Designing a minibinder for a PHD domain antitoxin

A binder that covers a nonpolar patch must also deal with the polar groups around it, which give up water as the surfaces meet. The site on this target, a PHD domain antitoxin from Pasteurellaceae, poses that problem: leucine, methionine and aromatic side chains lie beside exposed loop backbone and a charged rim. All structures and changes in binding described here come from computation, not from experiment.

Target sequence: MNTEIENIIHQLQKSEKILVKQGNIIRTELEKNELMALFNAALSSDNSIHLDEKDLKYVSEMKNLKSYDIRIETWKNDKELAHQLSLVFQEIRRYQHLFCHITVSLGFSLAEYCTVTDWVRLLMSDDGDFCFGMKFERDENFALKLFILAGYEL

Starting binder, 66 residues: SIPDYTFRDIEDYATDLLDNEGEDAALEYLDELRDGADNAKTDKEKAAYRIAFSIVKLLVKRRRAQ

Predicted complex (target, then binder):
Amino acid sequence: MNTEIENIIHQLQKSEKILVKQGNIIRTELEKNELMALFNAALSSDNSIHLDEKDLKYVSEMKNLKSYDIRIETWKNDKELAHQLSLVFQEIRRYQHLFCHITVSLGFSLAEYCTVTDWVRLLMSDDGDFCFGMKFERDENFALKLFILAGYEL
Amino acid sequence: SIPDYTFRDIEDYATDLLDNEGEDAALEYLDELRDGADNAKTDKEKAAYRIAFSIVKLLVKRRRAQ
Repeated sequence: MNTEIENIIHQLQKSEKILVKQGNIIRTELEKNELMALFNAALSSDNSIHLDEKDLKYVSEMKNLKSYDIRIETWKNDKELAHQLSLVFQEIRRYQHLFCHITVSLGFSLAEYCTVTDWVRLLMSDDGDFCFGMKFERDENFALKLFILAGYEL
Repeated sequence: SIPDYTFRDIEDYATDLLDNEGEDAALEYLDELRDGADNAKTDKEKAAYRIAFSIVKLLVKRRRAQ
């Protein structure tokens, strides 16, 4: 697990920590220890929807790998959530494989979940696929967190 | 059309099921949820079934570990 994750981190072309707070987007690069923590959280057996090493390996075999740690603090409704997601980056319908892990409060709704998955699908090519894992955060004030490992061919 | 439930609503239902009807009822419900997801007509409906399945399965696992 850790050795495979370390190999993936060495393969990454770009890794970014993207914070969306009250209409502002703050981008920072992710450190190795932050990436290790995100991968371990995504693969944890304590998640409500579990991702495993097969899901990770599938994406990691792409020639170009990028990772993102996205945090959206607040939104008023599904439309605003979709808008905030659209501001994060502009690479639409490019990726062939996504490994996605979402962390949300129990106050998150099915409509908001579909908004996120609709947005993820917009990032992908027509023939692309993705896997999606989920963890609930019990803190009711918890923001949306989305960790993505994205792969594509050129 | 499925009402727009929160994840708390789903977890509360699953917890009540286990508390009031027990594990055998929960296992039957897991089968129904899997079938519902397989036959779902919309992405929202499919998501509802998959999320509910995951919550019930985790709760059963936790109860067995007690």

The binder meets the site with its N-terminal loop and its first and third helices. Its Phe7 sits among the target's Val104, Leu106, Phe108, Leu110, Tyr113, Met134 and Phe136, while the nearby backbone hydrogen-bonds to the target's. Each mutant is made from the best design so far, called the template, and compared with it. The template changes only when a mutant surpasses it.

The first mutant combines P3F, R8N, D43W and L58Y. Binder Arg8, in helix 1, lies against target Leu106 and forms a salt bridge with Glu140; Pro3 and Leu58 only graze the target, and Asp43 has no lasting contact. The mutant is predicted to bind much worse, and the model cannot place it reliably. Losing the salt bridge may contribute, but any of the substitutions could be responsible.

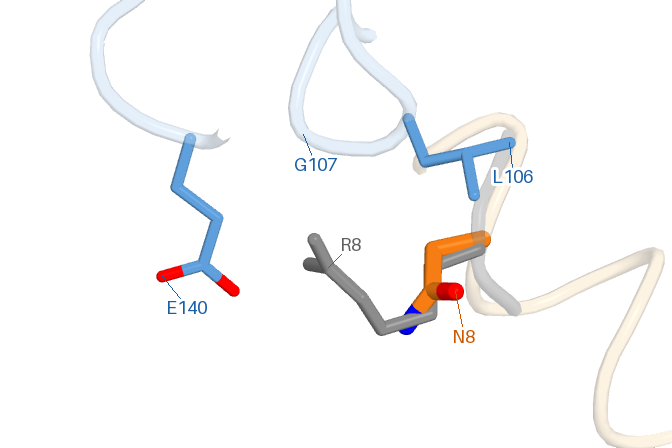
R8N near target Leu106, Gly107 and Glu140, with the old side chain in gray, the new one in orange and target residues in blue. Each close-up shows one of several predicted models, with close polar atoms joined by dashes; the text goes by what most predictions agree on, which may be fewer bonds.

R8T, E11S and A48G alter binder Arg8 again, along with Glu11, which pairs with target Arg138, and Ala48, which touches target Leu110. Predicted affinity is far lower, with no dependable bound structure. Short, neutral side chains cannot reproduce either salt bridge, which plausibly weakens the hold on the charged rim.

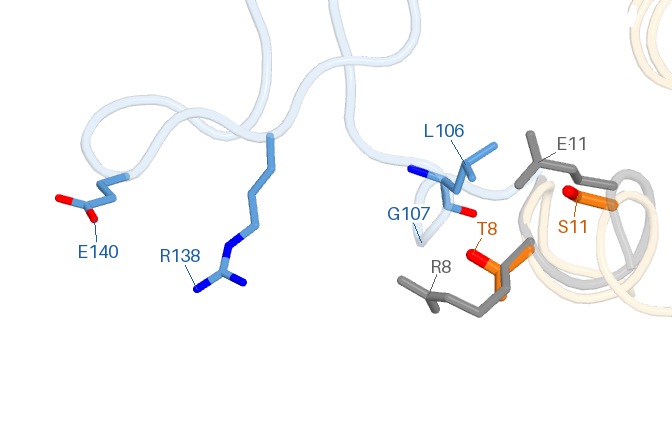
R8T and E11S beside target Leu106, Arg138 and Glu140.

The next mutant carries E11Y, K44M, A48S and I51A. Binder Glu11 contacts target Leu106 and Arg138; in helix 3, Lys44 meets target Cys114, Ala48 meets Leu110, and Ile51 meets Tyr113 and Met134. These substitutions are predicted to improve binding greatly, and all four enter the template. Tyr11 lies against target Leu106 and Arg138 and hydrogen-bonds to the arginine, while Met44 adds a contact with target Ala111. Ser48 keeps its contact with Leu110, and Ala51 touches only Tyr113. Binder Pro3 also gains a backbone hydrogen bond to Ala111, although Ser54 loses its bond to target Ser48. Better nonpolar packing may explain the gain, but no single substitution can be credited.

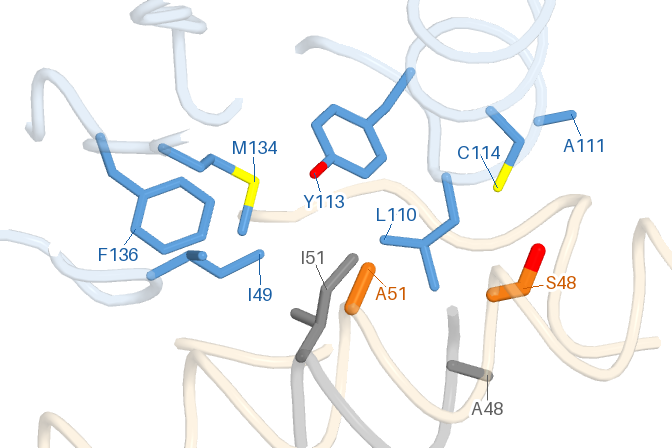
I51A and A48S with target Leu110, Tyr113, Cys114 and Met134.

Y11L, S48M and A51I revisit three of those positions, facing target Arg138, Leu110 and Tyr113, while S54L replaces a helix 3 serine resting on target Ser48. By the model, this mutant is much less likely to bind. The binder shifts, Leu11 makes no contact with Arg138, and Phe7 leaves target Val104. The missing tyrosine and the added bulk along helix 3 are both plausible causes.

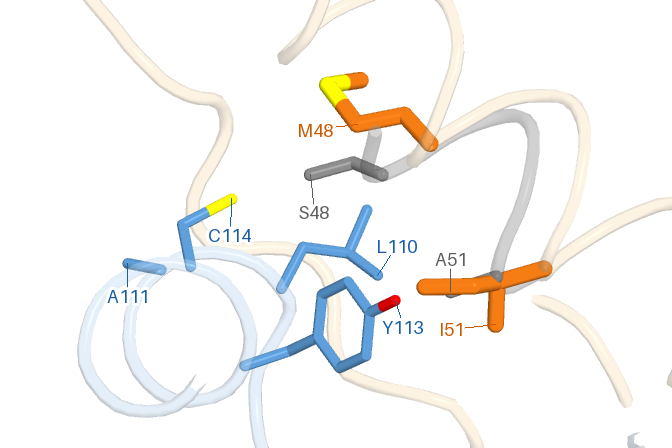
A51I and S48M facing target Leu110, Ala111, Tyr113 and Cys114.

F7Y, I10M, A52E and S54G come together. Binder Phe7 occupies the nonpolar patch, Ile10 touches target Leu110, Ala52 brushes the same leucine, and Ser54 meets target Ser48. Predicted binding is far worse, and no reliable complex emerges. A hydroxyl or carboxylate could be costly to bury in these surroundings, though neither is tested alone.

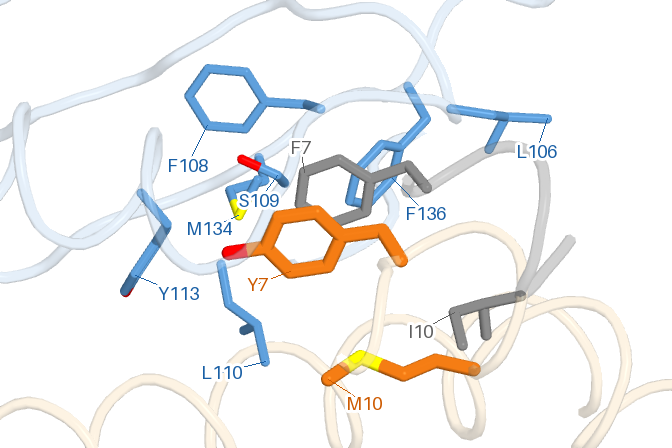
F7Y and I10M among target Leu106, Phe108, Leu110 and Tyr113.

I2L exchanges an isoleucine in the binder's N-terminal loop, lying against target Leu110, for its isomer. The substitution is predicted to impair binding severely. Leu2 still touches Leu110, so the contacts do not explain the loss.

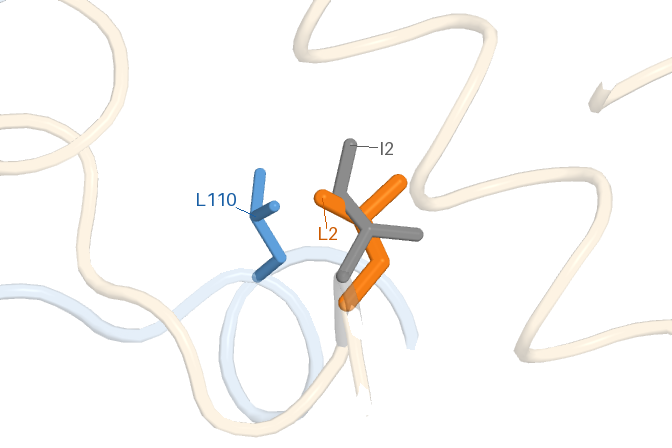
I2L next to target Leu110.

Another mutant joins T6D, R8V, M44Q and I55V. Binder Thr6 lies along the target loop from Gly107 to Ser109, Arg8 contacts Leu106, Met44 covers Ala111 and Cys114, and Ile55 touches Phe136. Predicted affinity is much lower, and the binder's position becomes uncertain. Each replacement is shorter or more polar, so packing may suffer in several places at once.

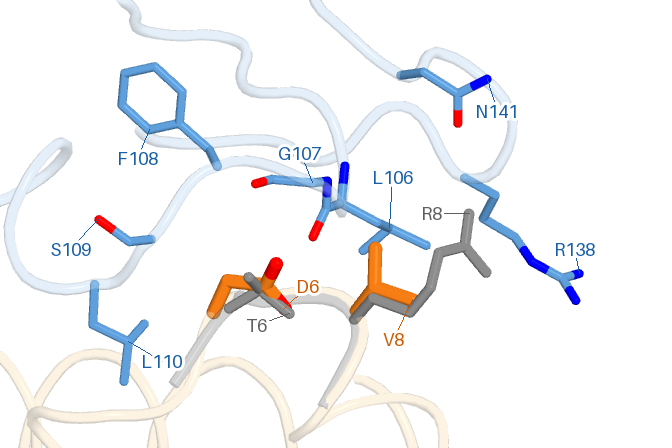
R8V and T6D, with the mutant laid onto the template's pose, near target Leu106 through Leu110.

P3E, Y11F and L58A affect the binder's proline at target Ala111, its tyrosine at Leu106 and Arg138, and its leucine at Asp46 and Ser48. The mutant is predicted to bind far worse. Glu3 preserves the backbone hydrogen bond and Ala58 touches target Ile49, but Phe11 loses Arg138 and only skims Leu106 and Phe136. This suggests that the tyrosine hydroxyl helps seat the ring, although the other substitutions may share the cost.

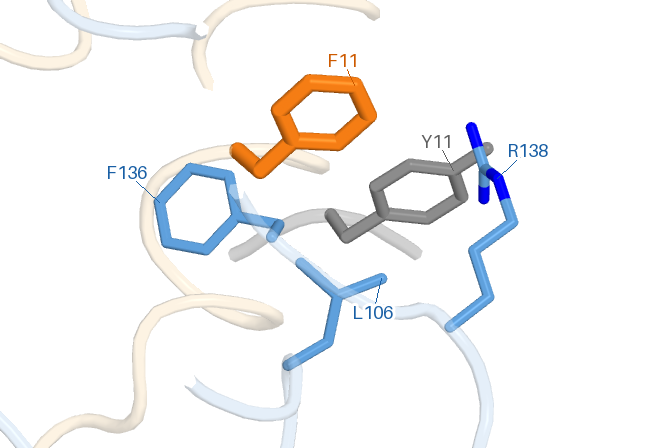
Y11F with target Leu106, Phe136 and Arg138.

I10M, now alone, changes the helix 1 isoleucine that rests on target Leu110. The model finds binding much less likely and settles on no trustworthy arrangement. A flexible methionine may fit less well than a branched isoleucine. This substitution could also account for the earlier loss in the mutant containing F7Y, which leaves the effect of that hydroxyl unresolved.

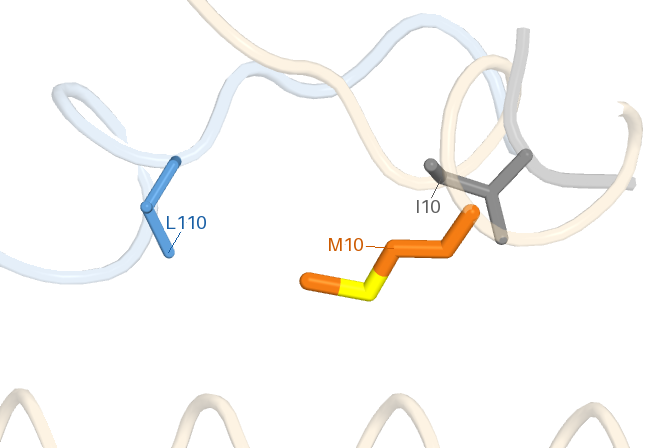
I10M beside target Leu110.

In the mutant with Y5K, S48F and S54I, the replaced binder residues are Tyr5, whose backbone bonds to target Leu110, Ser48, which touches that leucine, and Ser54, which touches the target's own Ser48. Predicted affinity drops sharply, and the complex cannot be modelled with confidence. Large side chains in place of both serines may hold helix 3 away from the surface.

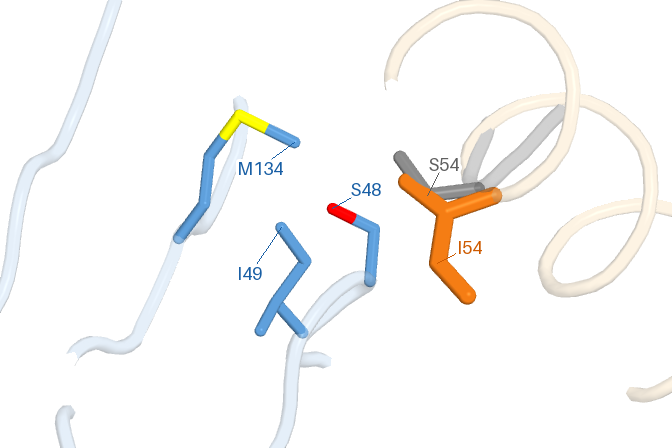
S54I, with the mutant laid onto the template's pose, near target Ser48, Ile49 and Met134.

A47G removes a methyl group in helix 3 that touches target Cys114. The mutant is predicted to bind better and becomes the template. Gly47 scarcely reaches the cysteine, and no new contact accounts for the gain. Perhaps the smaller residue lets the neighboring surfaces fit more comfortably.

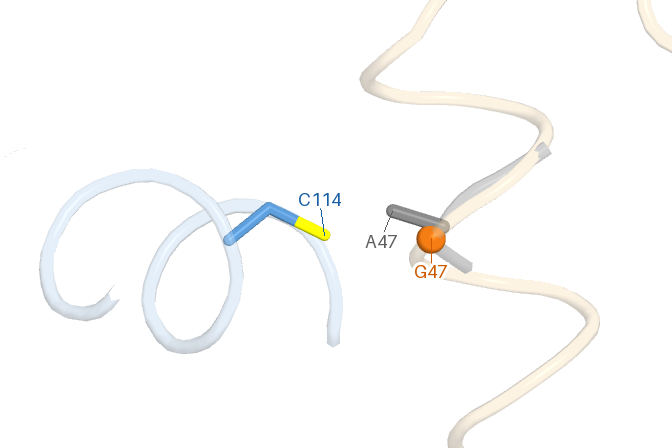
A47G opposite target Cys114.

L30M, in helix 2, and R50E and K57R, in helix 3, change binder residues with no persistent target contact. Predicted affinity is essentially unchanged, so the template stays. Arg57 forms a hydrogen bond to the backbone of target Ser48, while Met30 and Glu50 make no stable contact. The new bond may be worth little, or another substitution may offset it.

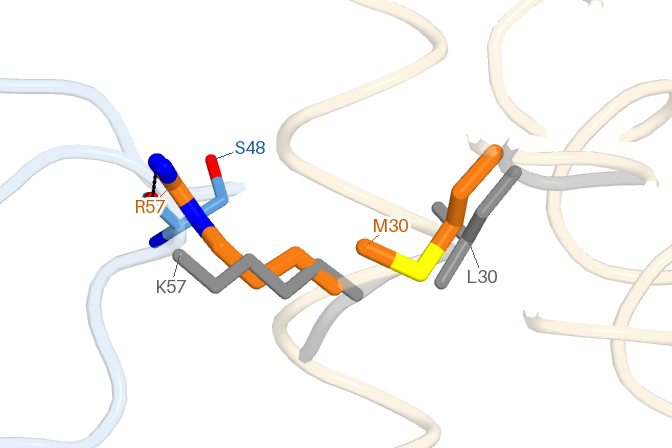
K57R and L30M, shown with target Ser48.

L30M and K57R appear again, this time with Y13R in helix 1; none of the three old residues consistently touches the target. The combination is predicted to improve binding, and all three are carried forward. Arg57 makes the same bond to target Ser48, and Arg13 and Met30 have no steady partner there. The difference from the preceding mutant lies in gaining Arg13, keeping Arg50, or both. Overall charge or helix stability might matter, but direct contacts give no answer.

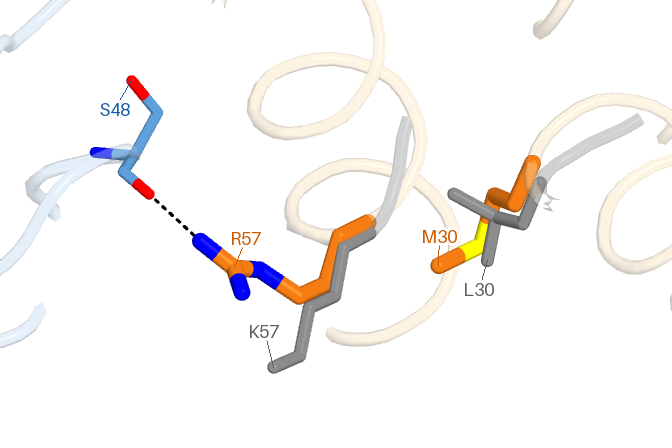
K57R and L30M in the mutant containing Y13R, with target Ser48.

Y11D, M44K, S48M and S54A alter binder Tyr11, now against target Leu106, Phe136 and Arg138, and the helix 3 residues facing target Ala111, Cys114, Leu110, Ser48 and Ile49. This mutant is far less likely to bind, by the model. Yet Asp11 forms a salt bridge with target Arg138, Lys44 forms one with Asp118, and Met48 reaches more of the surface. Charged groups are costly to remove from water, and these pairs may not repay the loss of tyrosine and methionine packing.

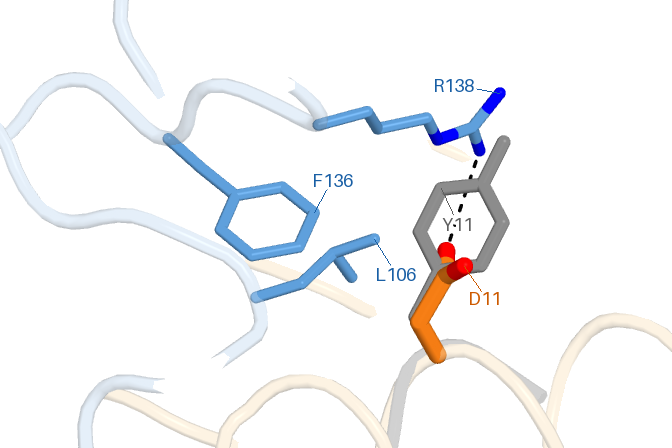
Y11D near target Leu106, Phe136 and Arg138.

S54N puts an amide in place of the binder serine lying against target Ser48 and Ile49. Predicted affinity is much lower. Asn54 touches the same residues, leaving the cause unclear. Mutants with glycine, alanine, leucine or isoleucine here also fare poorly, so both the size and the hydroxyl of serine may matter, though those mutants carry other changes.

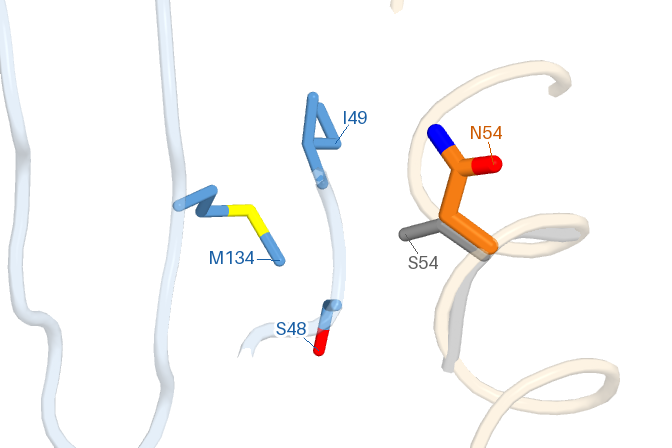
S54N with target Ser48, Ile49 and Met134.

I2Q places a polar side chain where binder Ile2 meets target Leu110. The mutant is predicted to bind much worse. Gln2 has no stable contact, Pro3 loses its packing and hydrogen bond with target Ala111, and Ile10 leaves Leu110, although some contacts form elsewhere. Ile2 may help secure the N-terminal loop, and the result with leucine suggests that shape matters as well as nonpolar character.

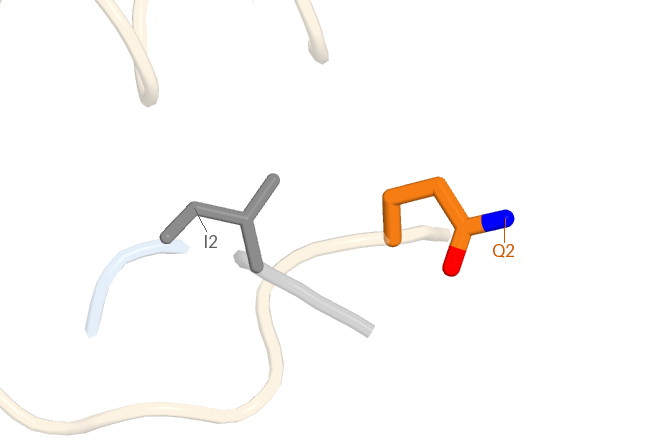
I2Q, with the template laid onto the mutant's pose and no target residue close enough to draw.

I2L, P3A, S48N and A51S change both the loop and helix 3. Binder Ile2 and Ser48 touch target Leu110, Pro3 bonds to Ala111, and Ala51 rests on Tyr113. Together they are predicted to impair binding heavily, leaving no well-defined complex. Since I2L alone is very costly in an earlier template, little can be concluded about the other three.

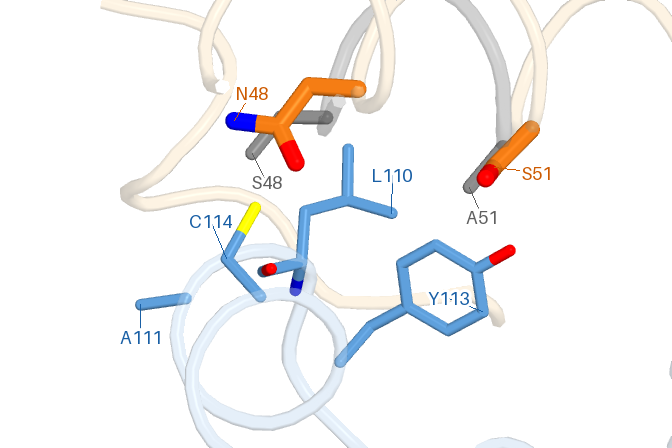
A51S and S48N facing target Leu110, Ala111, Tyr113 and Cys114.

F7P replaces the binder phenylalanine that fills the nonpolar patch and shares a backbone hydrogen bond with target Phe108. Predicted affinity is lower. The binder shifts: Pro7 still touches part of the patch but not Val104, Leu106 or Met134, and the backbone bonds at binder positions 3, 5 and 7 disappear, while Tyr11 gains a bond to target Ser48. Proline lacks both an aromatic ring and a backbone NH, which probably explains the rearrangement.

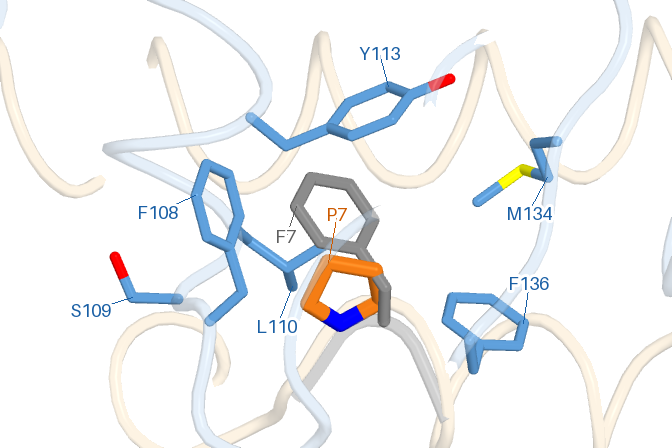
F7P, with the template laid onto the mutant's pose, among target Phe108, Leu110, Tyr113, Met134 and Phe136.

The best design overall carries E11Y, Y13R, L30M, K44M, A47G, A48S, I51A and K57R. It is predicted to bind far better than the starting binder, and its interface is modelled with confidence.

Final sequence: SIPDYTFRDIYDRATDLLDNEGEDAALEYMDELRDGADNAKTDMEKGSYRAAFSIVRLLVKRRRAQ

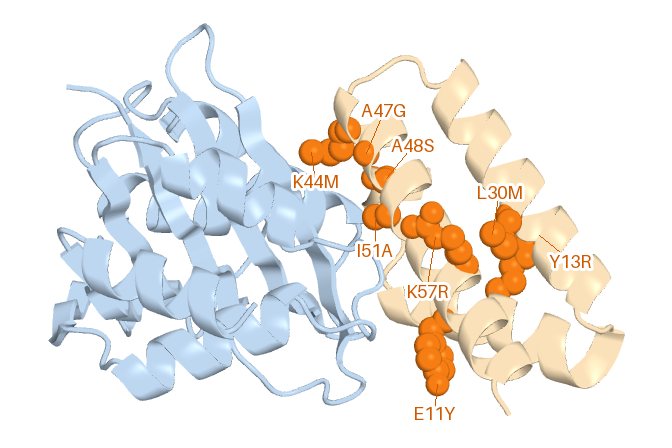
The whole final complex, with the target in pale blue, the binder in pale orange and side chains that differ from the start as orange spheres.

For this target, the predictions favor a binder that covers the nonpolar patch with Phe7 and hydrogen-bonds to the adjoining target backbone through positions 3, 5, 7 and 8. Around target Leu110 they favor isoleucine at binder positions 2 and 10, where even conservative single substitutions are costly. At position 11 they favor tyrosine, which offers a ring to target Leu106 and Phe136 and a hydrogen bond to Arg138, with binder Arg8 nearby to pair with Glu140. Both of these preferences rest on combined substitutions.

Along helix 3, the favored design has small residues, Gly47, Ser48, Ala51 and Ser54, close to the target. Nonpolar Met44, Ile55 and Leu58 supply packing, and Arg57 reaches the backbone of a target loop. The predictions argue against proline at position 7, against replacing Ser54 and, less directly, against bulk at positions 48 and 51 or trading packed side chains for additional salt bridges.